# Side-chain swaps in a minibinder against a UPF0102 protein

The target was UPF0102 protein UX39_C0002G0045 from Candidatus Magasanikbacteria.

Target sequence: MAQGGNTKLTLGRWGEEQAAHYIRGLGFNVLERNFFARVGELDIVAQRHGVLNFFEVKTRRNASHGTHESVTAGKRHRFACAVRVYLQRRRVPHDHPCQCGVITVVGFPGGPCAITLWYLSTFDLTWF

Starting binder: DVEWEVTLEGRTPEEEGLSITVRRKPSGVHAIARRGDRELFVLFIPRSNRAYASRLENARTVREVLDVFREVKNQ

Computed backbone of the complex, before any changes:
Amino acid sequence: MAQGGNTKLTLGRWGEEQAAHYIRGLGFNVLERNFFARVGELDIVAQRHGVLNFFEVKTRRNASHGTHESVTAGKRHRFACAVRVYLQRRRVPHDHPCQCGVITVVGFPGGPCAITLWYLSTFDLTWF
Amino acid sequence: DVEWEVTLEGRTPEEEGLSITVRRKPSGVHAIARRGDRELFVLFIPRSNRAYASRLENARTVREVLDVFREVKNQ
């Protein structure tokens, strides 16, 4: 049985573990991680209250360079395509409720970290 | 296992309809933002992140919570 005794987590893998742990505490059932398609990838697929959620996980060590925007239209397009591939391959009914979001983890192993989860389809994000 | 919680309501026209529930748990401080029935974001600051946890615990307005959220999200 392979234990993680000699396995070291990259920052990204650590961040994904933190994200998965955190959303389980929010009542999400994590269905899949690291789903890969030719057009893109999905870091976490999870379900809660009958809604299927697709999360991208972004991990950073620290704040702060003055860069304020990080998401491009191309990146969002590839994410949406990966969702469509997932729905097709897993035979998810076309009327099943779905939602996309981003989880940001700021920190590193052994240090303090902060986590956000926010949904991509909300108009209210302009308030932030 | 929630130690305490408070719900902050938006006060300005820009914040209309926004409510944020801040919860202290043994693991850290949790904020959930909603507009009506719609969940907008969740913010979690572990107890070990003392600076952000303190700011979130001491927030008295939705603006103060939003500032922490923006710093964490946009960094």
């Amino acid at each position: 049985m392979a234990q993680g005794g000699n396995t070291k987590l990259t920052l990204g893998r650590w961040g994904e573990e933190q994200a998965a742990h955190y959303i389980r505490g929010l009542g999400f059932n994590v269905l899949e991680r690291n789903f890969f398609a030719r057009v893109g990838e999905l870091d976490i697929v999870a379900q809660r209250h009958g809604v299927l959620n697709f999360f991208e996980v972004k991990t950073r060590r620290n704040a702060s360079h003055g860069t304020h925007e990080s998401v491009t239209a191309g990146k969002r397009h590839r994410f949406a395509c990966a969702v469509r591939v997932y729905l097709q391959r897993r035979r998810v009914p076309h009327d099943h409720p779905c939602q996309c979001g981003v989880i940001t983890v700021v920190g590193f192993p052994g240090g303090p970290c902060a986590i956000t989860l926010w949904y991509l389809s909300t108009f209210d994000l302009t308030w932030f | 296992d929630v130690e305490w919680e408070v719900t902050l309501e938006g006060r300005t026209p820009e914040e209309e309809g926004l409510s944020i529930t801040v919860r202290r748990k043994p693991s850290g401080v949790h904020a959930i933002a909603r507009r009506g029935d719609r969940e907008l974001f969740v913010l979690f600051i572990p107890r070990s992140n003392r600076a952000y946890a303190s700011r979130l615990e001491n927030a008295r307005t939705v603006r103060e919570v939003l500032d922490v959220f923006r710093e964490v999200k946009n960094q």

All structures and binding effects reported here came from computation, and none was measured.

## F41Y and I45W

The design carrying F41Y and I45W was predicted to bind far more weakly than the starting binder, which remained the template, the best design so far. In the binder's fourth strand, F41 had rested against target W118 and F128, and I45 against target A114. No reliable bound arrangement emerged, so neither the added hydroxyl nor the bulky indole could be singled out.

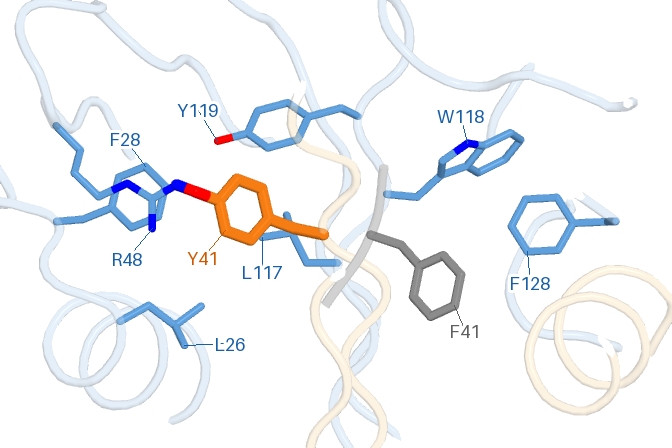
F41Y near target L117, W118, Y119 and F128, with the old side chain gray, the new one orange and target residues blue. These views use one predicted model apiece and draw its polar contacts as dashes; only those that persist from model to model count as bonds in the text.

## F69H

F69H appeared to boost predicted binding and was carried forward. In the binder's second helix, phenylalanine had contacted target T116, W118 and F128. Histidine gave up F128, kept the other contacts and hydrogen-bonded to T116, while the binder's fourth strand also engaged that threonine. A ring with polar nitrogens plausibly suited the threonine's hydroxyl better.

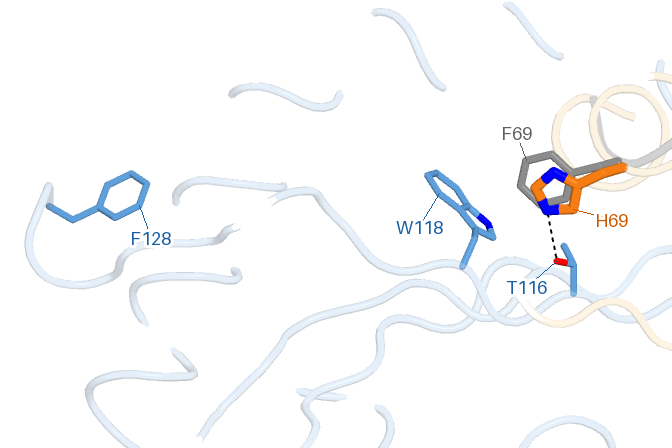
F69H with target T116, W118 and F128.

## E39D

For E39D, binding was expected to fall, and the swap was dropped. Binder E39, in the fourth strand, had formed a salt bridge with target R48 and a hydrogen bond with target Y119. Aspartate still touched Y119 but made neither bond, probably because its carboxylate sat on too short a chain.

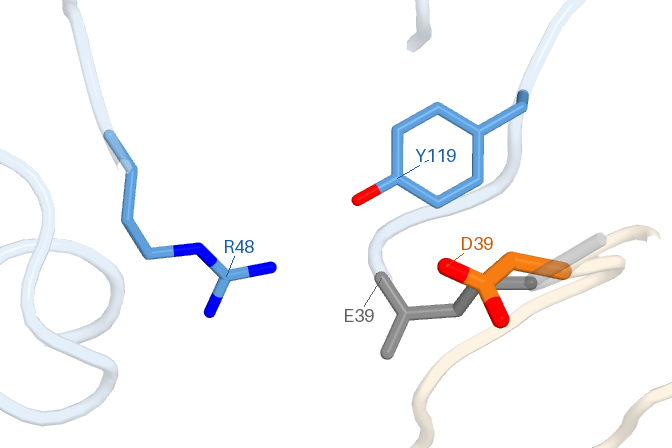
E39D with target R48 and Y119.

## F41Y and S48K

With F41Y and S48K, the design was predicted to bind far more weakly than the template and was discarded. Binder F41 had lain against target W118, while loop residue S48 only grazed target P112. The complex could not be modelled with confidence. F41Y recurring in such a result cast suspicion on it, though it was never tested alone.

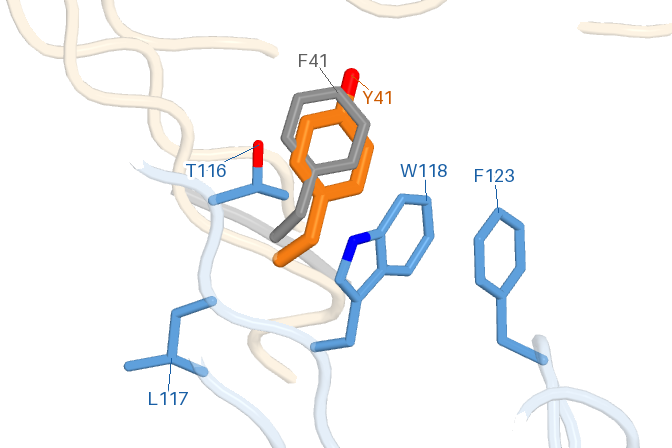
F41Y with target T116, L117, W118 and F123.

## K73E

K73E appeared to compromise predicted binding severely and was not kept. Binder K73, in the second helix, had leaned on target W118, and with glutamate no dependable placement was found. Lysine's long, positively charged chain presumably suited the electron-rich indole better than a shorter acid did.

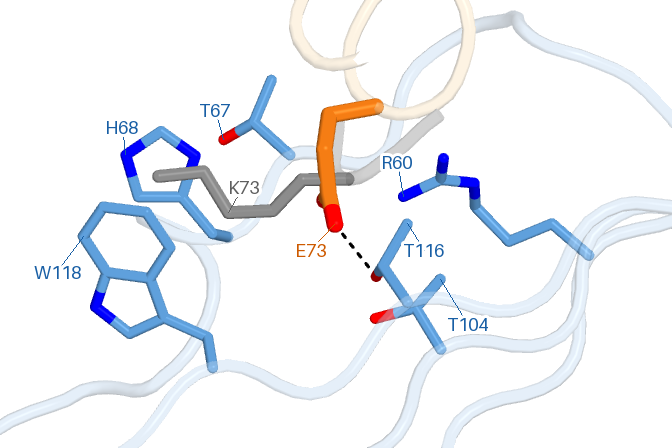
K73E with target R60, T104, T116 and W118.

## L43T

For L43T, binding was expected to hold, and the template stayed. Threonine preserved this fourth-strand position's contact with target T116 and added a hydrogen bond to it. Meanwhile, the backbone of binder V72 lost its bond to target R60, so gain and loss may have cancelled.

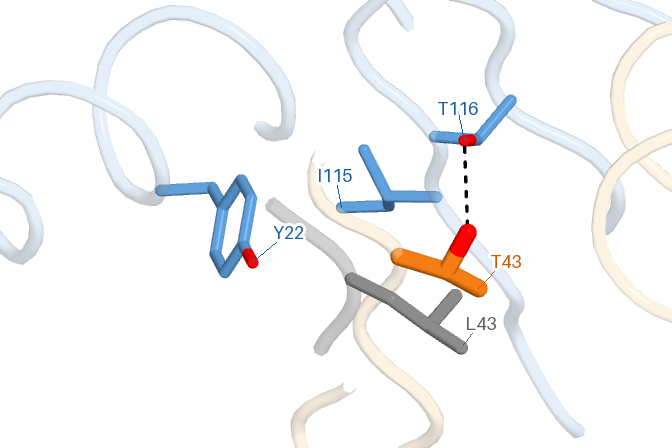
L43T with target Y22, I115 and T116.

## L40I and F41L

The L40I and F41L design was predicted to bind far more weakly than the template and was set aside. Binder L40 had paired backbone to backbone with target Y119, and F41 had met target W118. The new binder's position was too uncertain to show whether branching at 40 or losing the ring at 41 mattered more.

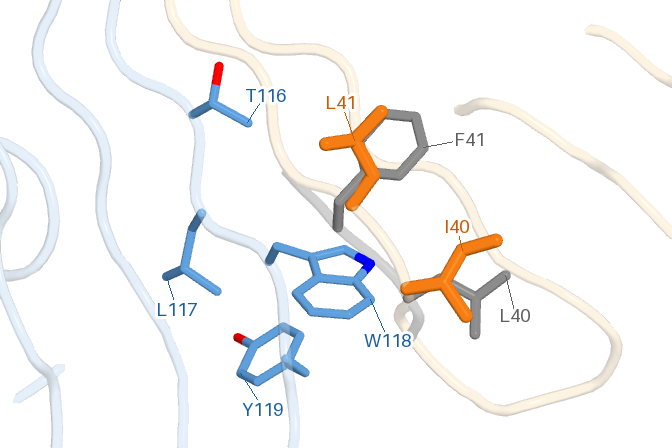
L40I and F41L with target T116, L117, W118 and Y119.

## L40Y

L40Y appeared to weaken predicted binding sharply and was rejected. Again, no trustworthy complex was obtained. Binder L40's link to target Y119 had run through the backbone, which tyrosine could equally supply, so the contacts did not explain the loss.

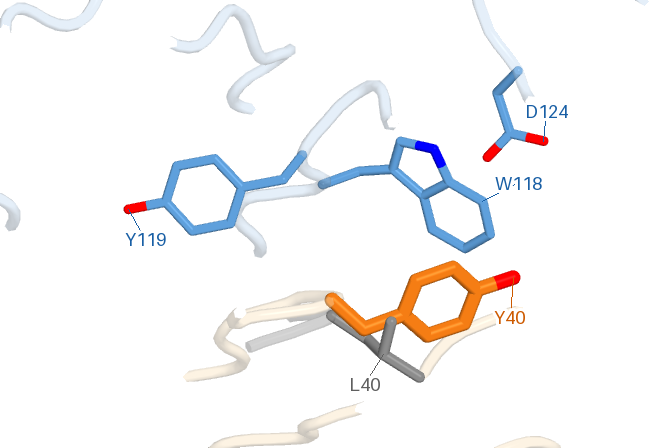
L40Y with target W118, Y119 and D124.

## S48N

For S48N, binding was expected to rise, and this design became the template. Serine in the binder's loop had scarcely reached target P112, whereas asparagine settled against it. The longer, still uncharged side chain probably closed a small gap beside the target's loop.

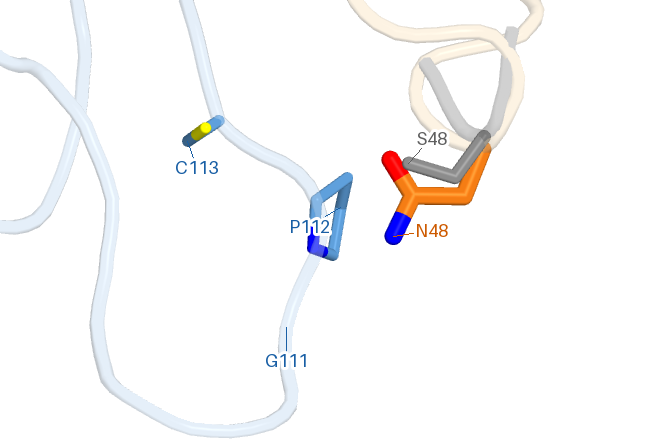
S48N with target G111, P112 and C113.

## F44W and V72I

The F44W and V72I design was predicted to bind more weakly than the template and was dropped. Binder W44 kept the fourth strand's contact with target Y22 and its backbone pairing with I115, and added packing against I115. In the second helix, binder I72 still met target A114 and T116, but the backbones of binder residues 71 and 72 no longer bonded to target R60. Extra bulk may have displaced the helix, though the swaps were not separated.

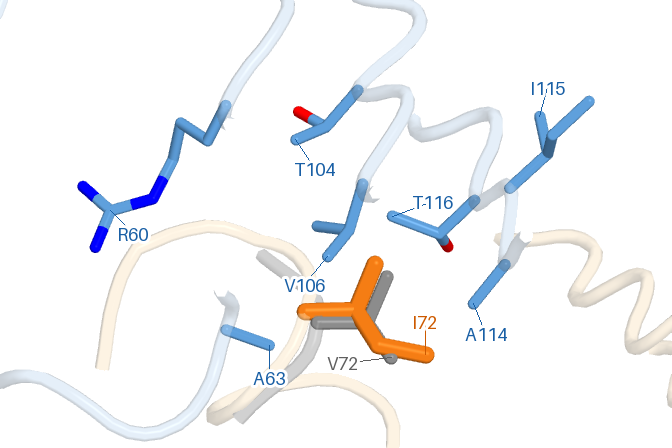
V72I with target R60, A114, I115 and T116.

## V42T

V42T appeared neutral for predicted binding, leaving the template unchanged. Similar to valine in shape, threonine retained the fourth strand's contact with target L26 and its backbone bonds to T116 and L117. Both it and binder H30 gained hydrogen bonds to target Y22, but binder L43 slipped away from target T116, perhaps offsetting the benefit.

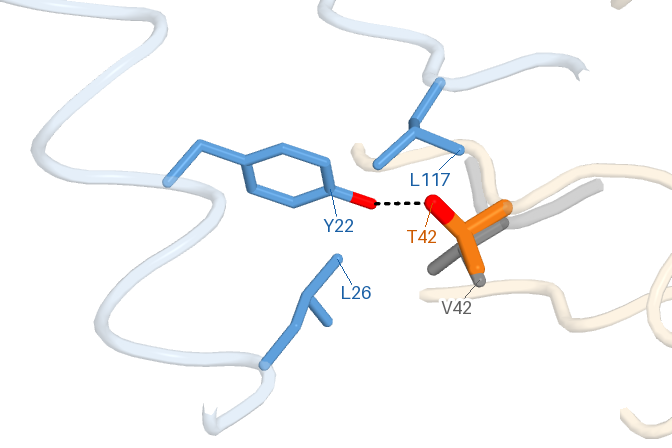
V42T with target Y22, L26 and L117.

## E39Q and V42E

For E39Q with V42E, binding was expected to fall, and neither was retained. Uncharged Q39 lost the binder's salt bridge to target R48. Binder E42 took it over and hydrogen-bonded to target Y119, but left L26. The binder shifted, breaking helix contacts with target R60, A63 and T116, which suggested that relocating the acid cost more than it returned.

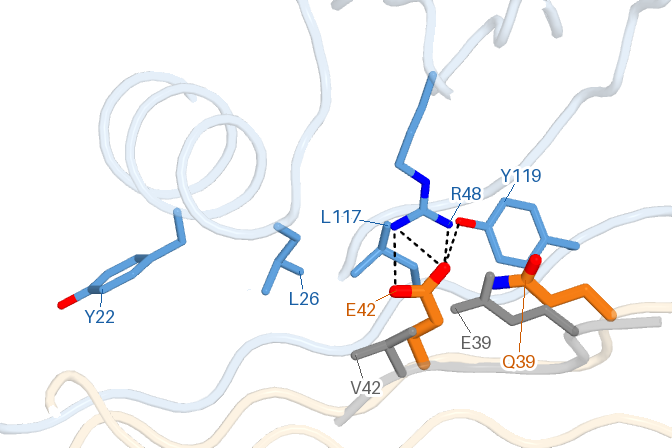
V42E and E39Q with target Y22, L26, R48 and Y119.

## E39D and K73L

The design combining E39D and K73L was predicted to bind far more weakly than the template and was discarded. Aspartate again missed target R48, while leucine moved binder position 73 off target W118 and onto T104 and T116. E39D alone had cost less in an earlier template, hinting that K73L added to the loss and that a hydrophobic chain could not simply replace lysine.

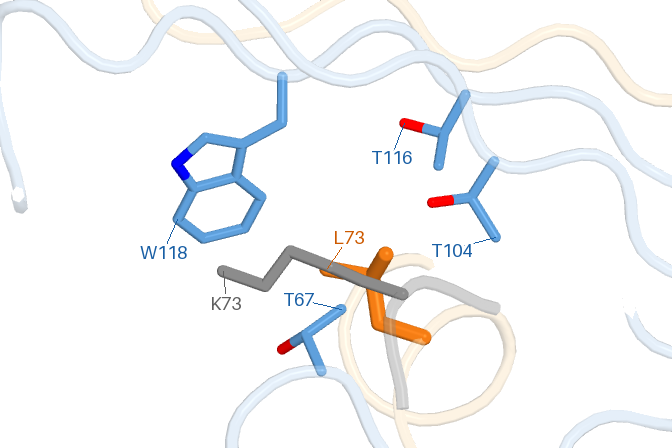
K73L with target T67, T104, T116 and W118.

## V42T and P46A

Together, V42T and P46A appeared to boost predicted binding, and both entered the template. Binder T42 again hydrogen-bonded to target Y22. At the end of the fourth strand, A46 kept proline's contact with target C113 and added a backbone hydrogen bond to it, although binder N49 lost its own bond to C113 and N48 left target P112. Since V42T alone had been neutral, the gain likely depended on P46A. Alanine has the backbone NH that proline lacks, which could extend the strand pairing.

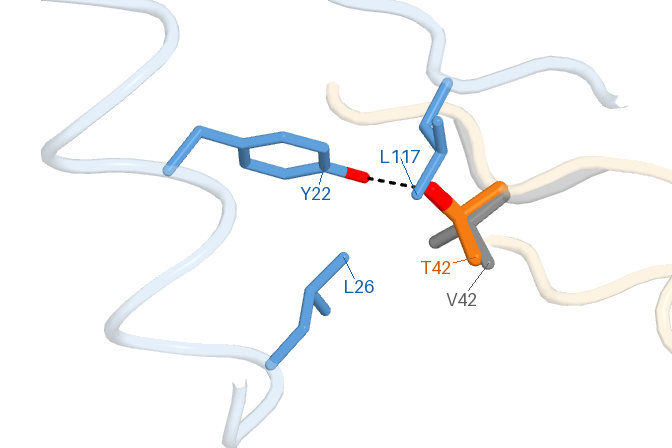
V42T with target Y22, L26 and L117.

## F41W

For F41W, binding was expected to hold, and phenylalanine was kept. Tryptophan lay against target W118 as its predecessor had, and binder V72 regained its backbone bond to target R60. A larger ring evidently fitted, so size alone was unlikely to explain the earlier F41Y designs.

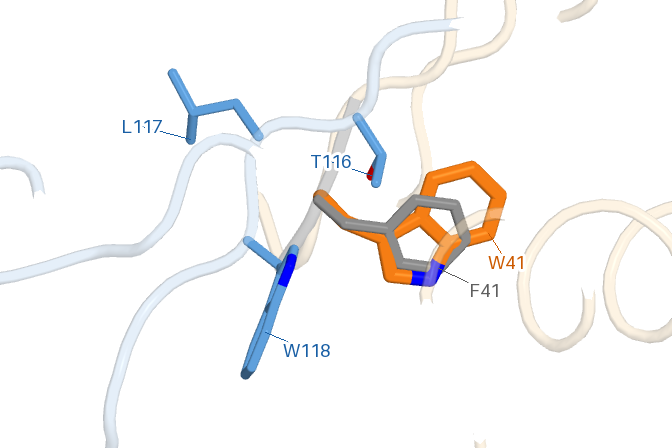
F41W with target T116, L117 and W118.

## Y52F

The Y52F design was predicted to bind about as strongly as the template and did not replace it. Either ring, projecting from the binder's first helix, touched target A63, suggesting that the hydroxyl contributed little.

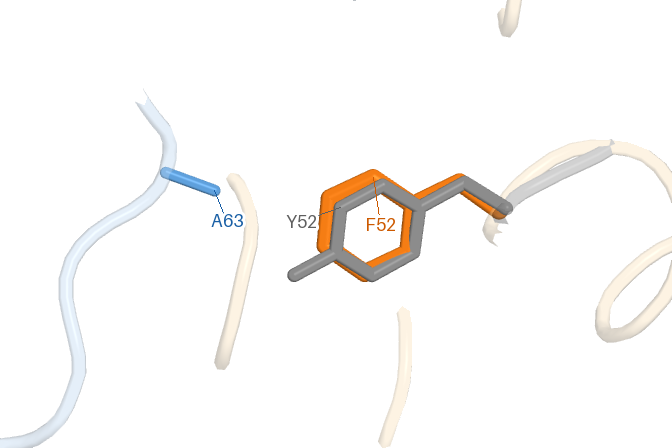
Y52F with target A63.

## L43E

L43E appeared to compromise predicted binding heavily and was not adopted. Leucine had only brushed target Y22, I115 and T116. Glutamate hydrogen-bonded to T116 and, through its backbone, to Y22, while binder T42 lost target L26. Because uncharged threonine had been tolerated here, the likely cost was partly burying a charge without a compensating partner.

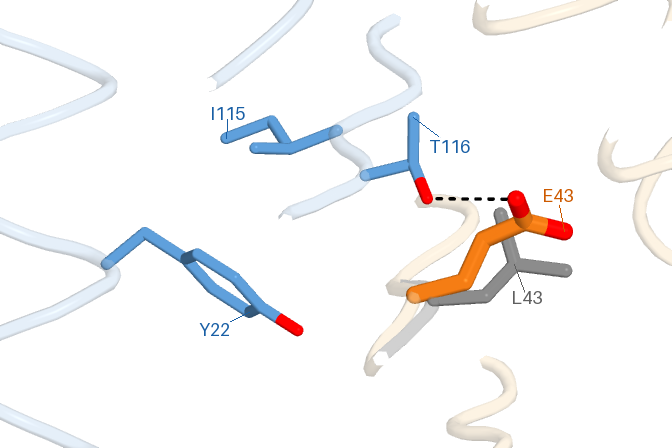
L43E with target Y22, I115 and T116.

## N74A

For N74A, binding was expected to stay level, and the template stood. Near the binder's C-terminus, asparagine had skimmed target T67 and H68, and alanine made only similarly faint contacts. This loop position seemed peripheral.

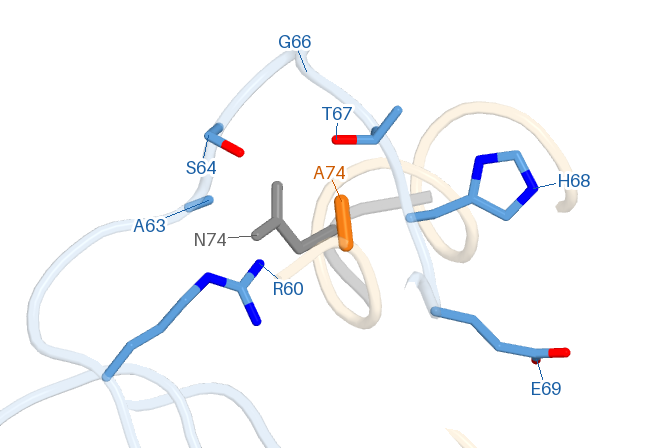
N74A with target R60, S64, G66, T67, H68 and E69.

## The final design

The best design carried V42T, P46A, S48N and F69H. It was predicted to bind far more strongly than the starting binder, with a confidently modelled interface.

Final binder: DVEWEVTLEGRTPEEEGLSITVRRKPSGVHAIARRGDRELFTLFIARNNRAYASRLENARTVREVLDVHREVKNQ

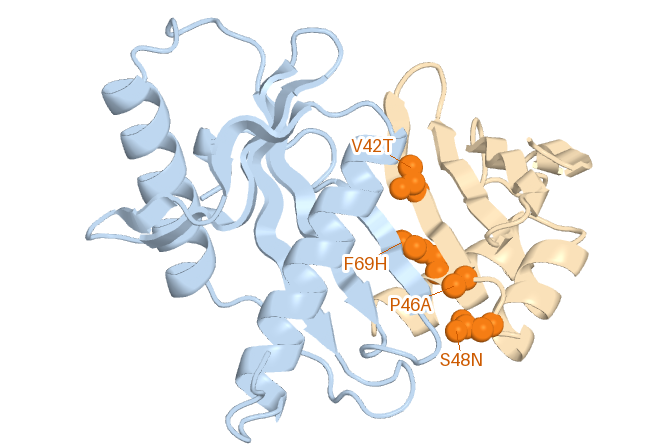
The final complex, with the target pale blue, the binder pale orange and side chains differing from the start as orange spheres.

## What this target wants from a binder

The predictions favored a binder strand paired along target C113 to Y119 through the backbones of positions 40, 42, 44 and 46, with alanine preferred to proline at 46 when tested alongside T42. On that strand, they favored glutamate at 39 to reach target R48, leucine at 40, and phenylalanine or tryptophan at 41 against target W118. Valine or threonine suited 42 beside target L26, and an uncharged residue suited 43. Binder H30 and F44 covered target Y22, and I45 met target A114.

Beyond the strand, the predictions favored histidine at 69 to bond with target T116, lysine at 73 against target W118, and asparagine at 48, which finally bonded to the backbone of target G111. Position 52 accepted tyrosine or phenylalanine, and 74 accepted alanine.

The predictions argued against a shorter acid at 39, tyrosine at 40, and glutamate at 43 or 73. Tyrosine at 41, leucine at 73, moving the acid from 39 to 42, and added bulk at 44 and 72 were also disfavored, though only in combined swaps. New hydrogen bonds did not by themselves ensure better predicted binding.